# Editing an antibody against a response regulator receiver protein

The starting design is an antibody Fv modelled against a response regulator receiver protein from Bacillota. Its heavy chain lies across the target's strands, while its light chain reaches the neighbouring loops.

Target sequence, possibly a single domain: MKLSMEEISHENEEEVIVRCYDTQEKWVEAIRAVTAGEVSVSAFAGEKAYRLKLSDIYYFEIVDGCSFLYCEKSVFECRQKLYEFEELCRSSMLFRCSKSMILNADKIQYVRPSVSGRFEATLTNNEKVIISRQYGGELKRLLGV

Starting design: VH: DVQLQESGPSLVKPSQTLSLTCSVTGDSISSDVWSWIRKFPGNRLEYMGFVYLGGFIKYNPSLKSRISITRDTSKNQYYLDLNSVTTEDTATYYCANTKYGYWGQGTLVTVSA VL: DIVLTQSPATLSVTPGNSVSLSCRASQSVDAFLHWYQQKSHESPRLLIKYADTLQSGIPSRFSGSGSGTDFTLSINSVETEDFGMYFCQQSDSSPRTFGGGTKLEIK

In silico complex, binder last:
Amino acid sequence: MKLSMEEISHENEEEVIVRCYDTQEKWVEAIRAVTAGEVSVSAFAGEKAYRLKLSDIYYFEIVDGCSFLYCEKSVFECRQKLYEFEELCRSSMLFRCSKSMILNADKIQYVRPSVSGRFEATLTNNEKVIISRQYGGELKRLLGV
Amino acid sequence: DVQLQESGPSLVKPSQTLSLTCSVTGDSISSDVWSWIRKFPGNRLEYMGFVYLGGFIKYNPSLKSRISITRDTSKNQYYLDLNSVTTEDTATYYCANTKYGYWGQGTLVTVSA
Amino acid sequence: DIVLTQSPATLSVTPGNSVSLSCRASQSVDAFLHWYQQKSHESPRLLIKYADTLQSGIPSRFSGSGSGTDFTLSINSVETEDFGMYFCQQSDSSPRTFGGGTKLEIK
Repeated sequence: MKLSMEEISHENEEEVIVRCYDTQEKWVEAIRAVTAGEVSVSAFAGEKAYRLKLSDIYYFEIVDGCSFLYCEKSVFECRQKLYEFEELCRSSMLFRCSKSMILNADKIQYVRPSVSGRFEATLTNNEKVIISRQYGGELKRLLGV
Repeated sequence: DVQLQESGPSLVKPSQTLSLTCSVTGDSISSDVWSWIRKFPGNRLEYMGFVYLGGFIKYNPSLKSRISITRDTSKNQYYLDLNSVTTEDTATYYCANTKYGYWGQGTLVTVSA
Repeated sequence: DIVLTQSPATLSVTPGNSVSLSCRASQSVDAFLHWYQQKSHESPRLLIKYADTLQSGIPSRFSGSGSGTDFTLSINSVETEDFGMYFCQQSDSSPRTFGGGTKLEIK
């Protein structure tokens, strides 16, 4: 299999082109999963609308019937319900870490055990979040532990 | 140890603005979620609104033209203003962090001529 | 707005017996249903969050179950300190709404 790589200027959009005999082969599906991390979602701050890449999101949280997207230094409102956002996160490093939160495993700095089979994750911005016992299996799968 | 305490007048005249302060100790109001909730005579509870980290504010639509929630992070306080009150706004008002189940003691506000 | 209907309105029980309190939502709230206790002259106290998760510091005789539209709070072996009002509250849709309450009283 031949690999070709080209550096482009910032004026152009990055892309992956797959030339294959069957688009349903496992290696093609793995590439499809990697590029799904560039999926974006609409986010809102007052009347302003933004497009956020999933890879830039630290976590998604439902608070009092409202959805919020937390980034490194800013917070946005989201109009996706938990189950809708979870579907957008398929094949990404974002996983459900509690009944109200979806966490980006790529933003975890380290994890330590906590009470009752829970885990405490410290994020790269030093925020701490709890991963419930029920969702610890997905954490282990994503981090290879 | 997180504590919330409501303060403000216990009596307000109709058509005036009801103004309350919630003073928070043991945690910063610039993080997490901070709410106002009221309980009417007869045990009916109504969620009024909240302020979330990043300064996002959401109001119960039934109150949206009359309610204002603001905060002062330097004083670690957040505020409720309810305009154009009537006797139907007589209730016990609570400030709360609903995520962790922390509630103030509540303050009864009576709206009466 | 999502309406939460609690039944019964009043429940009389002899201490030591077990009870179940019902909360029914007018539309699905998934697991975003919480239970509060409020005794006379006290602030509401969170018992159960997200249908079945016991809040830290709450006795294990309390438990919750359900999803979607039908939810139950169970108290195993009621103690005298458990008498008071119980409210369910949903956080699936804005605005967050409360049920009308169930009064738990001594028989």

Numbering runs sequentially along each chain, without an antibody scheme. Heavy-chain F50, Y52, L53 and F56 cover a largely hydrophobic patch formed by target V63, F68, Y70 and V75. Salt bridges surround it: heavy-chain K58 and K99 pair with target E77 and E61, and light-chain D52, D92 and R96 with target K99, K81 and D64, respectively.

All structures and binding effects here are computed, not measured.

## Round 1

Would heavy-chain Y52W tighten or loosen the grip on the target?

Prediction: Loosen it, so the starting design remains the current lead. This CDR-H2 tyrosine hydrogen-bonds to target E61 and rests against V63, F68 and V75. Tryptophan may be too bulky for that space, though the variant has no reliable pose to confirm it.

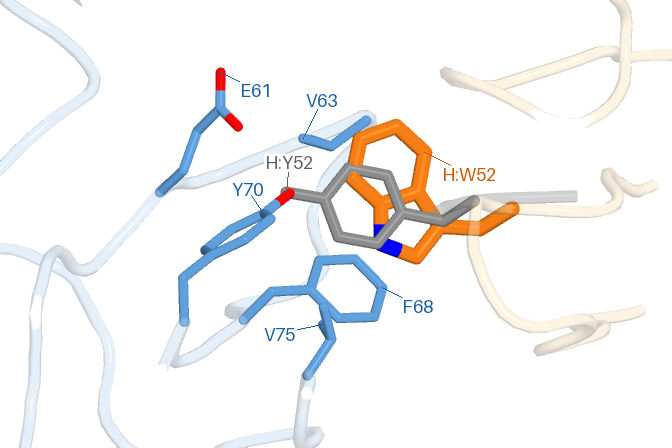
Heavy-chain Y52W, with the old side chain gray, the new one orange, and target E61, V63, F68, Y70 and V75 blue. Each close-up shows one of several predicted models, with close polar atoms joined by dashes; the text counts only contacts that most of the models share.

## Round 2

Is binding preserved with heavy-chain S35E and light-chain D52E/S93L?

Prediction: No, it falls sharply, and the edits are dropped. Light-chain D52 pairs with target K99, and light-chain S93 gives target K81 a hydrogen bond that a leucine side chain cannot. Heavy-chain S35 has no stable target contact. With the variant's placement uncertain, no single edit can be blamed.

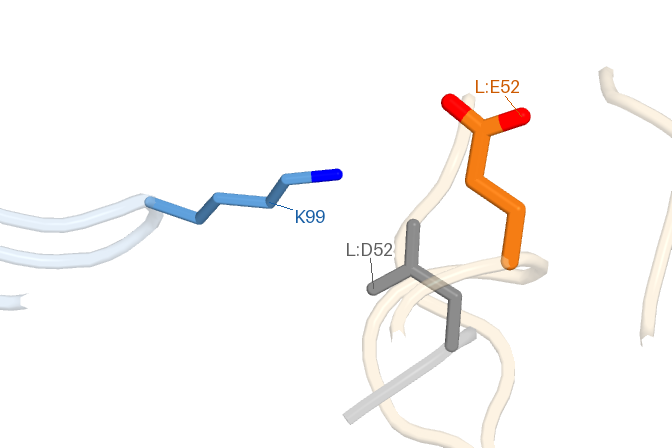
Light-chain D52E beside target K99.

## Round 3

Would heavy-chain Y52W/F56S bind better or worse than the current lead?

Prediction: Much worse, so the lead stands. Heavy-chain F56 in CDR-H2 covers target F68, V75, F76 and E77. No dependable pose emerges, but a small polar serine plausibly gives up that packing, compounding the cost of the tryptophan.

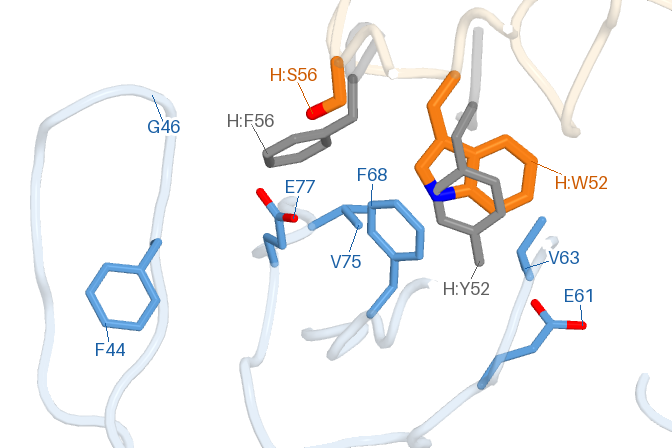
Heavy-chain Y52W/F56S laid onto the earlier pose, near target E61, V63, F68, V75 and E77.

## Round 4

What is the binding outcome of heavy-chain L53M/K99P with light-chain R96K?

Prediction: A reduction, and nothing is kept. In the lead, heavy-chain L53 touches target Y70 and V75, while heavy-chain K99 and light-chain R96 form salt bridges. Proline removes a charge and could distort CDR-H3, but the variant's pose is too uncertain to establish a cause.

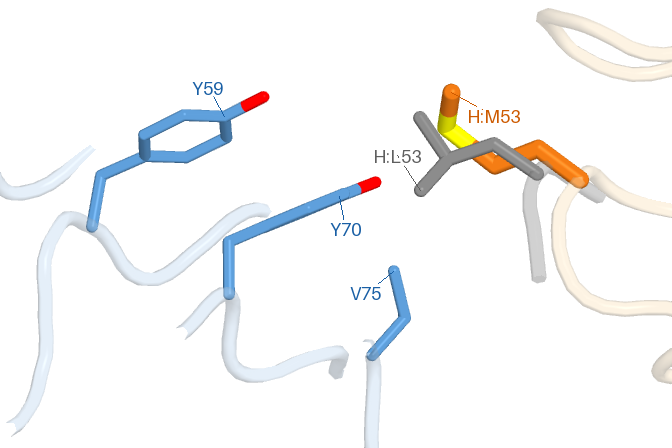
Heavy-chain L53M with target Y59, Y70 and V75.

## Round 5

Would light-chain T53E compromise the hold on the target?

Prediction: Unlikely; the hold probably stays the same, and the lead is unchanged. Threonine and glutamate both merely graze target K99 from CDR-L2, so the added charge finds no salt bridge. Elsewhere, light-chain S93 loses its hydrogen bond to target K81 without evident cost.

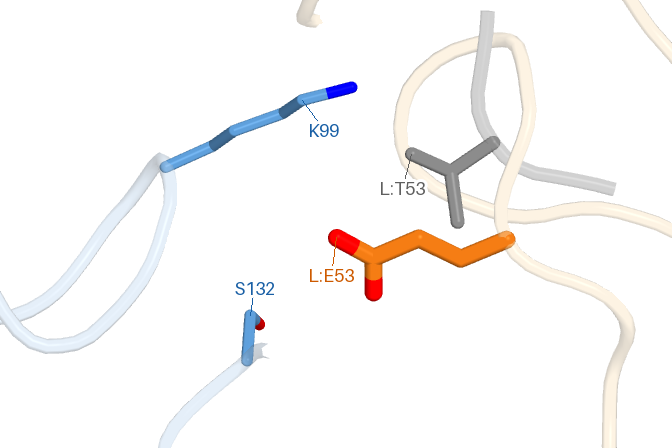
Light-chain T53E near target K99 and S132.

## Round 6

Would heavy-chain K99Q tighten or loosen the grip?

Prediction: Probably neither, and lysine stays. The CDR-H3 salt bridge to target E61 gives way to a glancing contact. That charge pair may contribute little, perhaps because it barely repays the cost of shedding water.

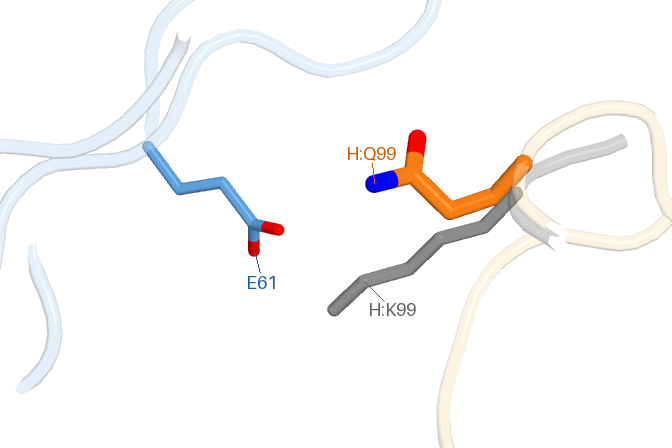
Heavy-chain K99Q beside target E61.

## Round 7

Is binding preserved with heavy-chain F50V/Y52I and light-chain D52L?

Prediction: No, it is greatly reduced, and the lead stands. The edits remove aromatic rings lying against target V63, D64, F68 and V75, along with the charge that pairs with target K99. Any of these losses could matter, and the variant cannot be placed reliably.

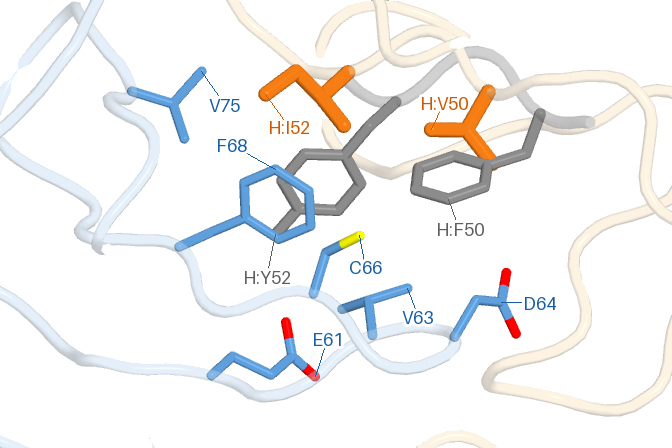
Heavy-chain F50V/Y52I among target E61, V63, D64, C66, F68 and V75.

## Round 8

Would light-chain T53V/D92E/S93I bind better or worse than the current lead?

Prediction: Far worse, so the edits are discarded. Light-chain D92 and S93 in CDR-L3 both engage target K81. A longer acid beside a bulky hydrophobe may upset that polar arrangement, although no trustworthy pose shows this and T53V could also contribute.

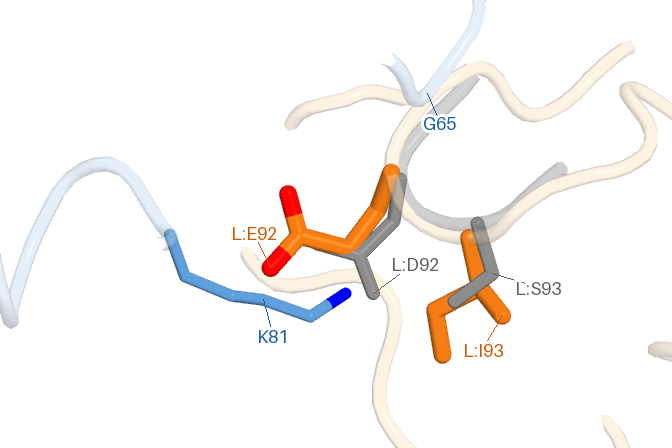
Light-chain D92E/S93I laid onto the earlier pose, with target G65 and K81.

## Round 9

What is the binding outcome of heavy-chain F56I with light-chain F32A?

Prediction: No meaningful shift, and neither is kept. Isoleucine retains packing against target F68, V75 and E77. Alanine in CDR-L1 gives up target I62, L82 and S100, and hydrogen bonds from light-chain Y50 and S93 also disappear. The contacts do not explain why so much loss is tolerated.

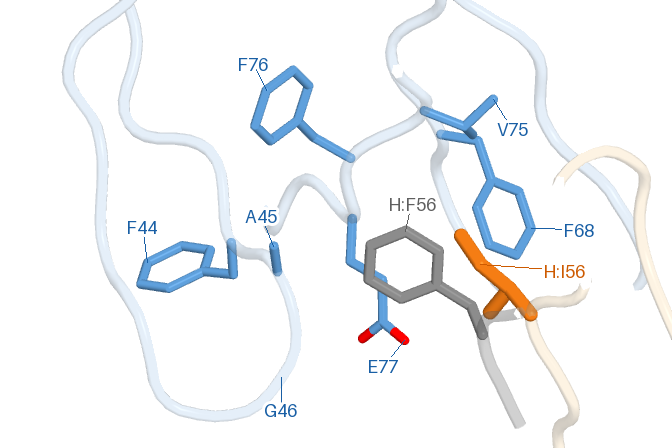
Heavy-chain F56I near target F68, V75, F76 and E77.

## Round 10

Would heavy-chain F56V with light-chain F32L/R96H compromise the hold?

Prediction: Probably not; it stays about level, and the lead remains. Valine reaches only target F68, leucine skims target I62 and K99, and histidine touches target D64 without the salt bridge. New contacts may compensate: heavy-chain K58 leans on target E77, and light-chain S94 forms a backbone hydrogen bond with target G65.

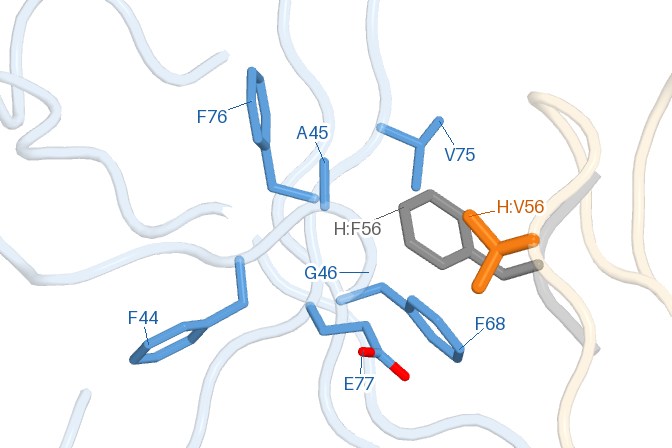
Heavy-chain F56V near target F68, V75, F76 and E77.

## Round 11

Would heavy-chain V33T with light-chain D30E/R96M tighten or loosen the grip?

Prediction: Tighten it greatly, making this the current lead. Threonine in CDR-H1 keeps valine's contact with target V63 and adds a hydrogen bond to target D64. Methionine in CDR-L3 rests against that same aspartate without arginine's salt bridge, and the longer glutamate in CDR-L1 newly reaches target Y83. Neutral partners may suit target D64, but this round cannot separate the edits.

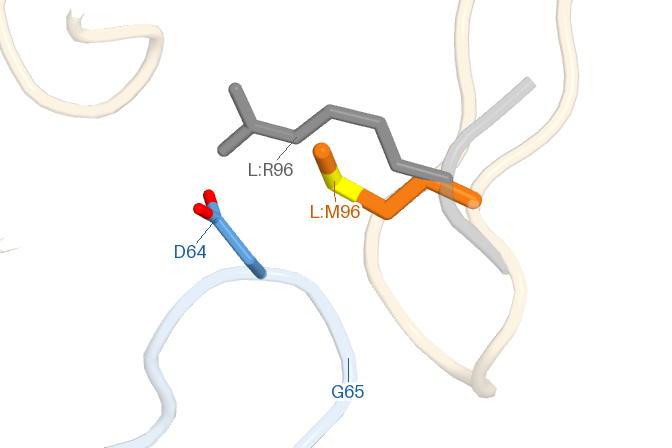
Light-chain R96M beside target D64 and G65.

## Round 12

Is binding preserved in the heavy-chain Y52R/L53I variant?

Prediction: Yes, essentially, and the lead is unchanged. Arginine keeps the lead's contact with target F68 and its hydrogen bond to Y70, but loses E61 and V63. Isoleucine leaves target Y70, and heavy-chain T33 loses its bond to target D64. The surviving contacts may be the more important ones.

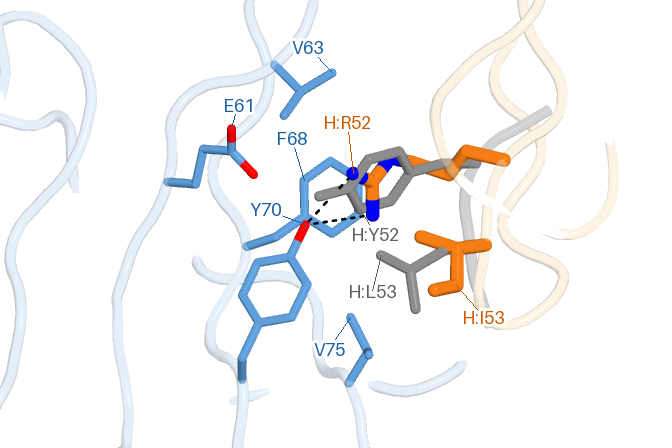
Heavy-chain Y52R/L53I with target E61, V63, F68, Y70 and V75.

## Round 13

Would light-chain E30D bind better or worse than the current lead?

Prediction: Neither; about the same, so glutamate stays. The shorter aspartate loses touch with target Y83 at no clear cost. This reversal suggests that the gain in round 11 comes mainly from heavy-chain V33T, light-chain R96M or both.

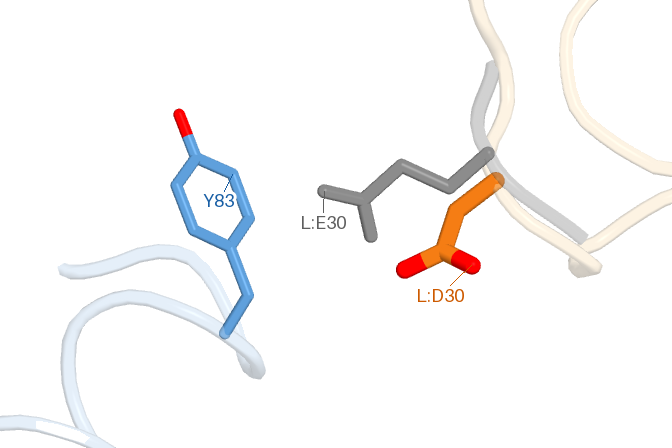
Light-chain E30D near target Y83.

## Round 14

What is the binding outcome of heavy-chain F56R with light-chain E30K/D52E?

Prediction: A large reduction, and the edits are dropped. They put a charge on the hydrophobic patch around target F68 and V75, reverse one near target Y83, and lengthen the partner of target K99. Burying arginine could be costly, but without a credible pose the cause stays open.

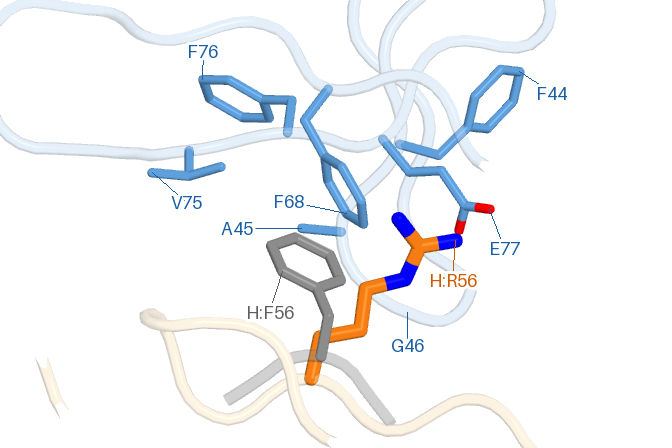
Heavy-chain F56R laid onto the earlier pose, near target A45, F68, V75 and F76.

## Round 15

Would heavy-chain Y52H compromise the hold?

Prediction: Unlikely; it probably tightens, and this becomes the current lead. Histidine keeps the packing against target V63, F68 and Y70 and the hydrogen bond to Y70, while giving up the bond to E61. Heavy-chain F56 regains target E77, and heavy-chain T33 loses its bond to target D64. Given the tryptophan result, a compact polar ring may simply fit better.

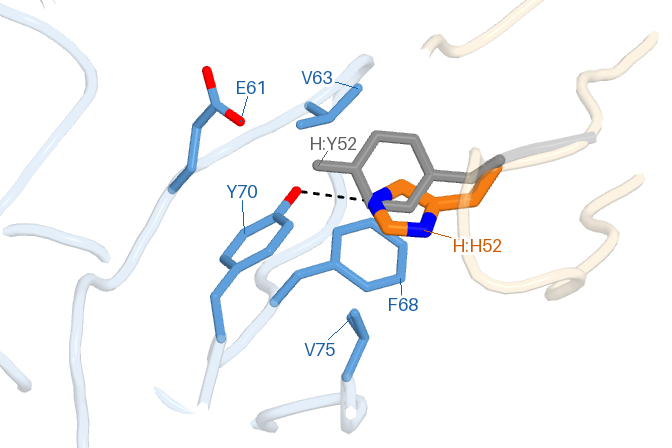
Heavy-chain Y52H among target E61, V63, F68, Y70 and V75.

## Round 16

Would heavy-chain G54A with light-chain F32L tighten or loosen the grip?

Prediction: Tighten it, and both are kept. Alanine adds a CDR-H2 methyl group against target V75, where glycine has no stable contact. Leucine retains target I62 and trades L82 for S100. Light-chain E30 gains a salt bridge to target R96, while light-chain D92 loses its backbone hydrogen bond to target K81. Closer packing may explain the gain, but neither edit is tested alone.

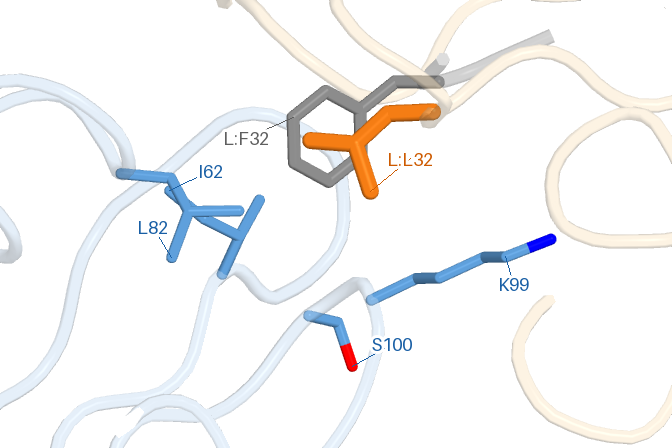
Light-chain F32L with target I62, L82, K99 and S100.

## What this target wants from a binder

The best design is the lead from round 16, with a confidently modelled interface and far better predicted binding than the start. It carries heavy-chain V33T/Y52H/G54A and light-chain D30E/F32L/R96M.

Final design: VH: DVQLQESGPSLVKPSQTLSLTCSVTGDSISSDTWSWIRKFPGNRLEYMGFVHLAGFIKYNPSLKSRISITRDTSKNQYYLDLNSVTTEDTATYYCANTKYGYWGQGTLVTVSA VL: DIVLTQSPATLSVTPGNSVSLSCRASQSVEALLHWYQQKSHESPRLLIKYADTLQSGIPSRFSGSGSGTDFTLSINSVETEDFGMYFCQQSDSSPMTFGGGTKLEIK

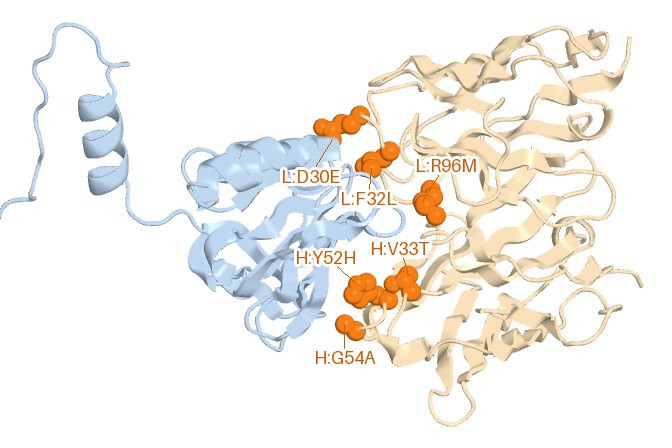
The final complex, with the target pale blue, the binder pale orange and side chains that differ from the start as orange spheres.

The predictions favor hydrophobic cover over target F68 and V75, supplied by heavy-chain F50, A54 and F56. Isoleucine or valine appears tolerable in place of F56. At heavy-chain position 52 they favor histidine, which packs into the patch and hydrogen-bonds to target Y70; it is the only gain traced to a single edit.

Around target V63 and D64, they favor small, polar heavy-chain T33 together with neutral, flexible light-chain M96. Light-chain L32 offers a medium-sized hydrophobe to target I62, and light-chain Y50 both packs and hydrogen-bonds at target K99 and S100.

Complementary charges complete the modelled interface. Light-chain E30, D52 and D92 face target R96, K99 and K81, while heavy-chain K58 and K99 face target E77 and E61, though that last pair appears dispensable.

The predictions disfavor tryptophan at heavy-chain position 52. Less certainly, since the edits come in groups, they argue against serine or arginine at heavy-chain 56, proline at heavy-chain 99, removing the rings at heavy-chain 50 and 52 together, and replacing light-chain D52 or D92, even with glutamate.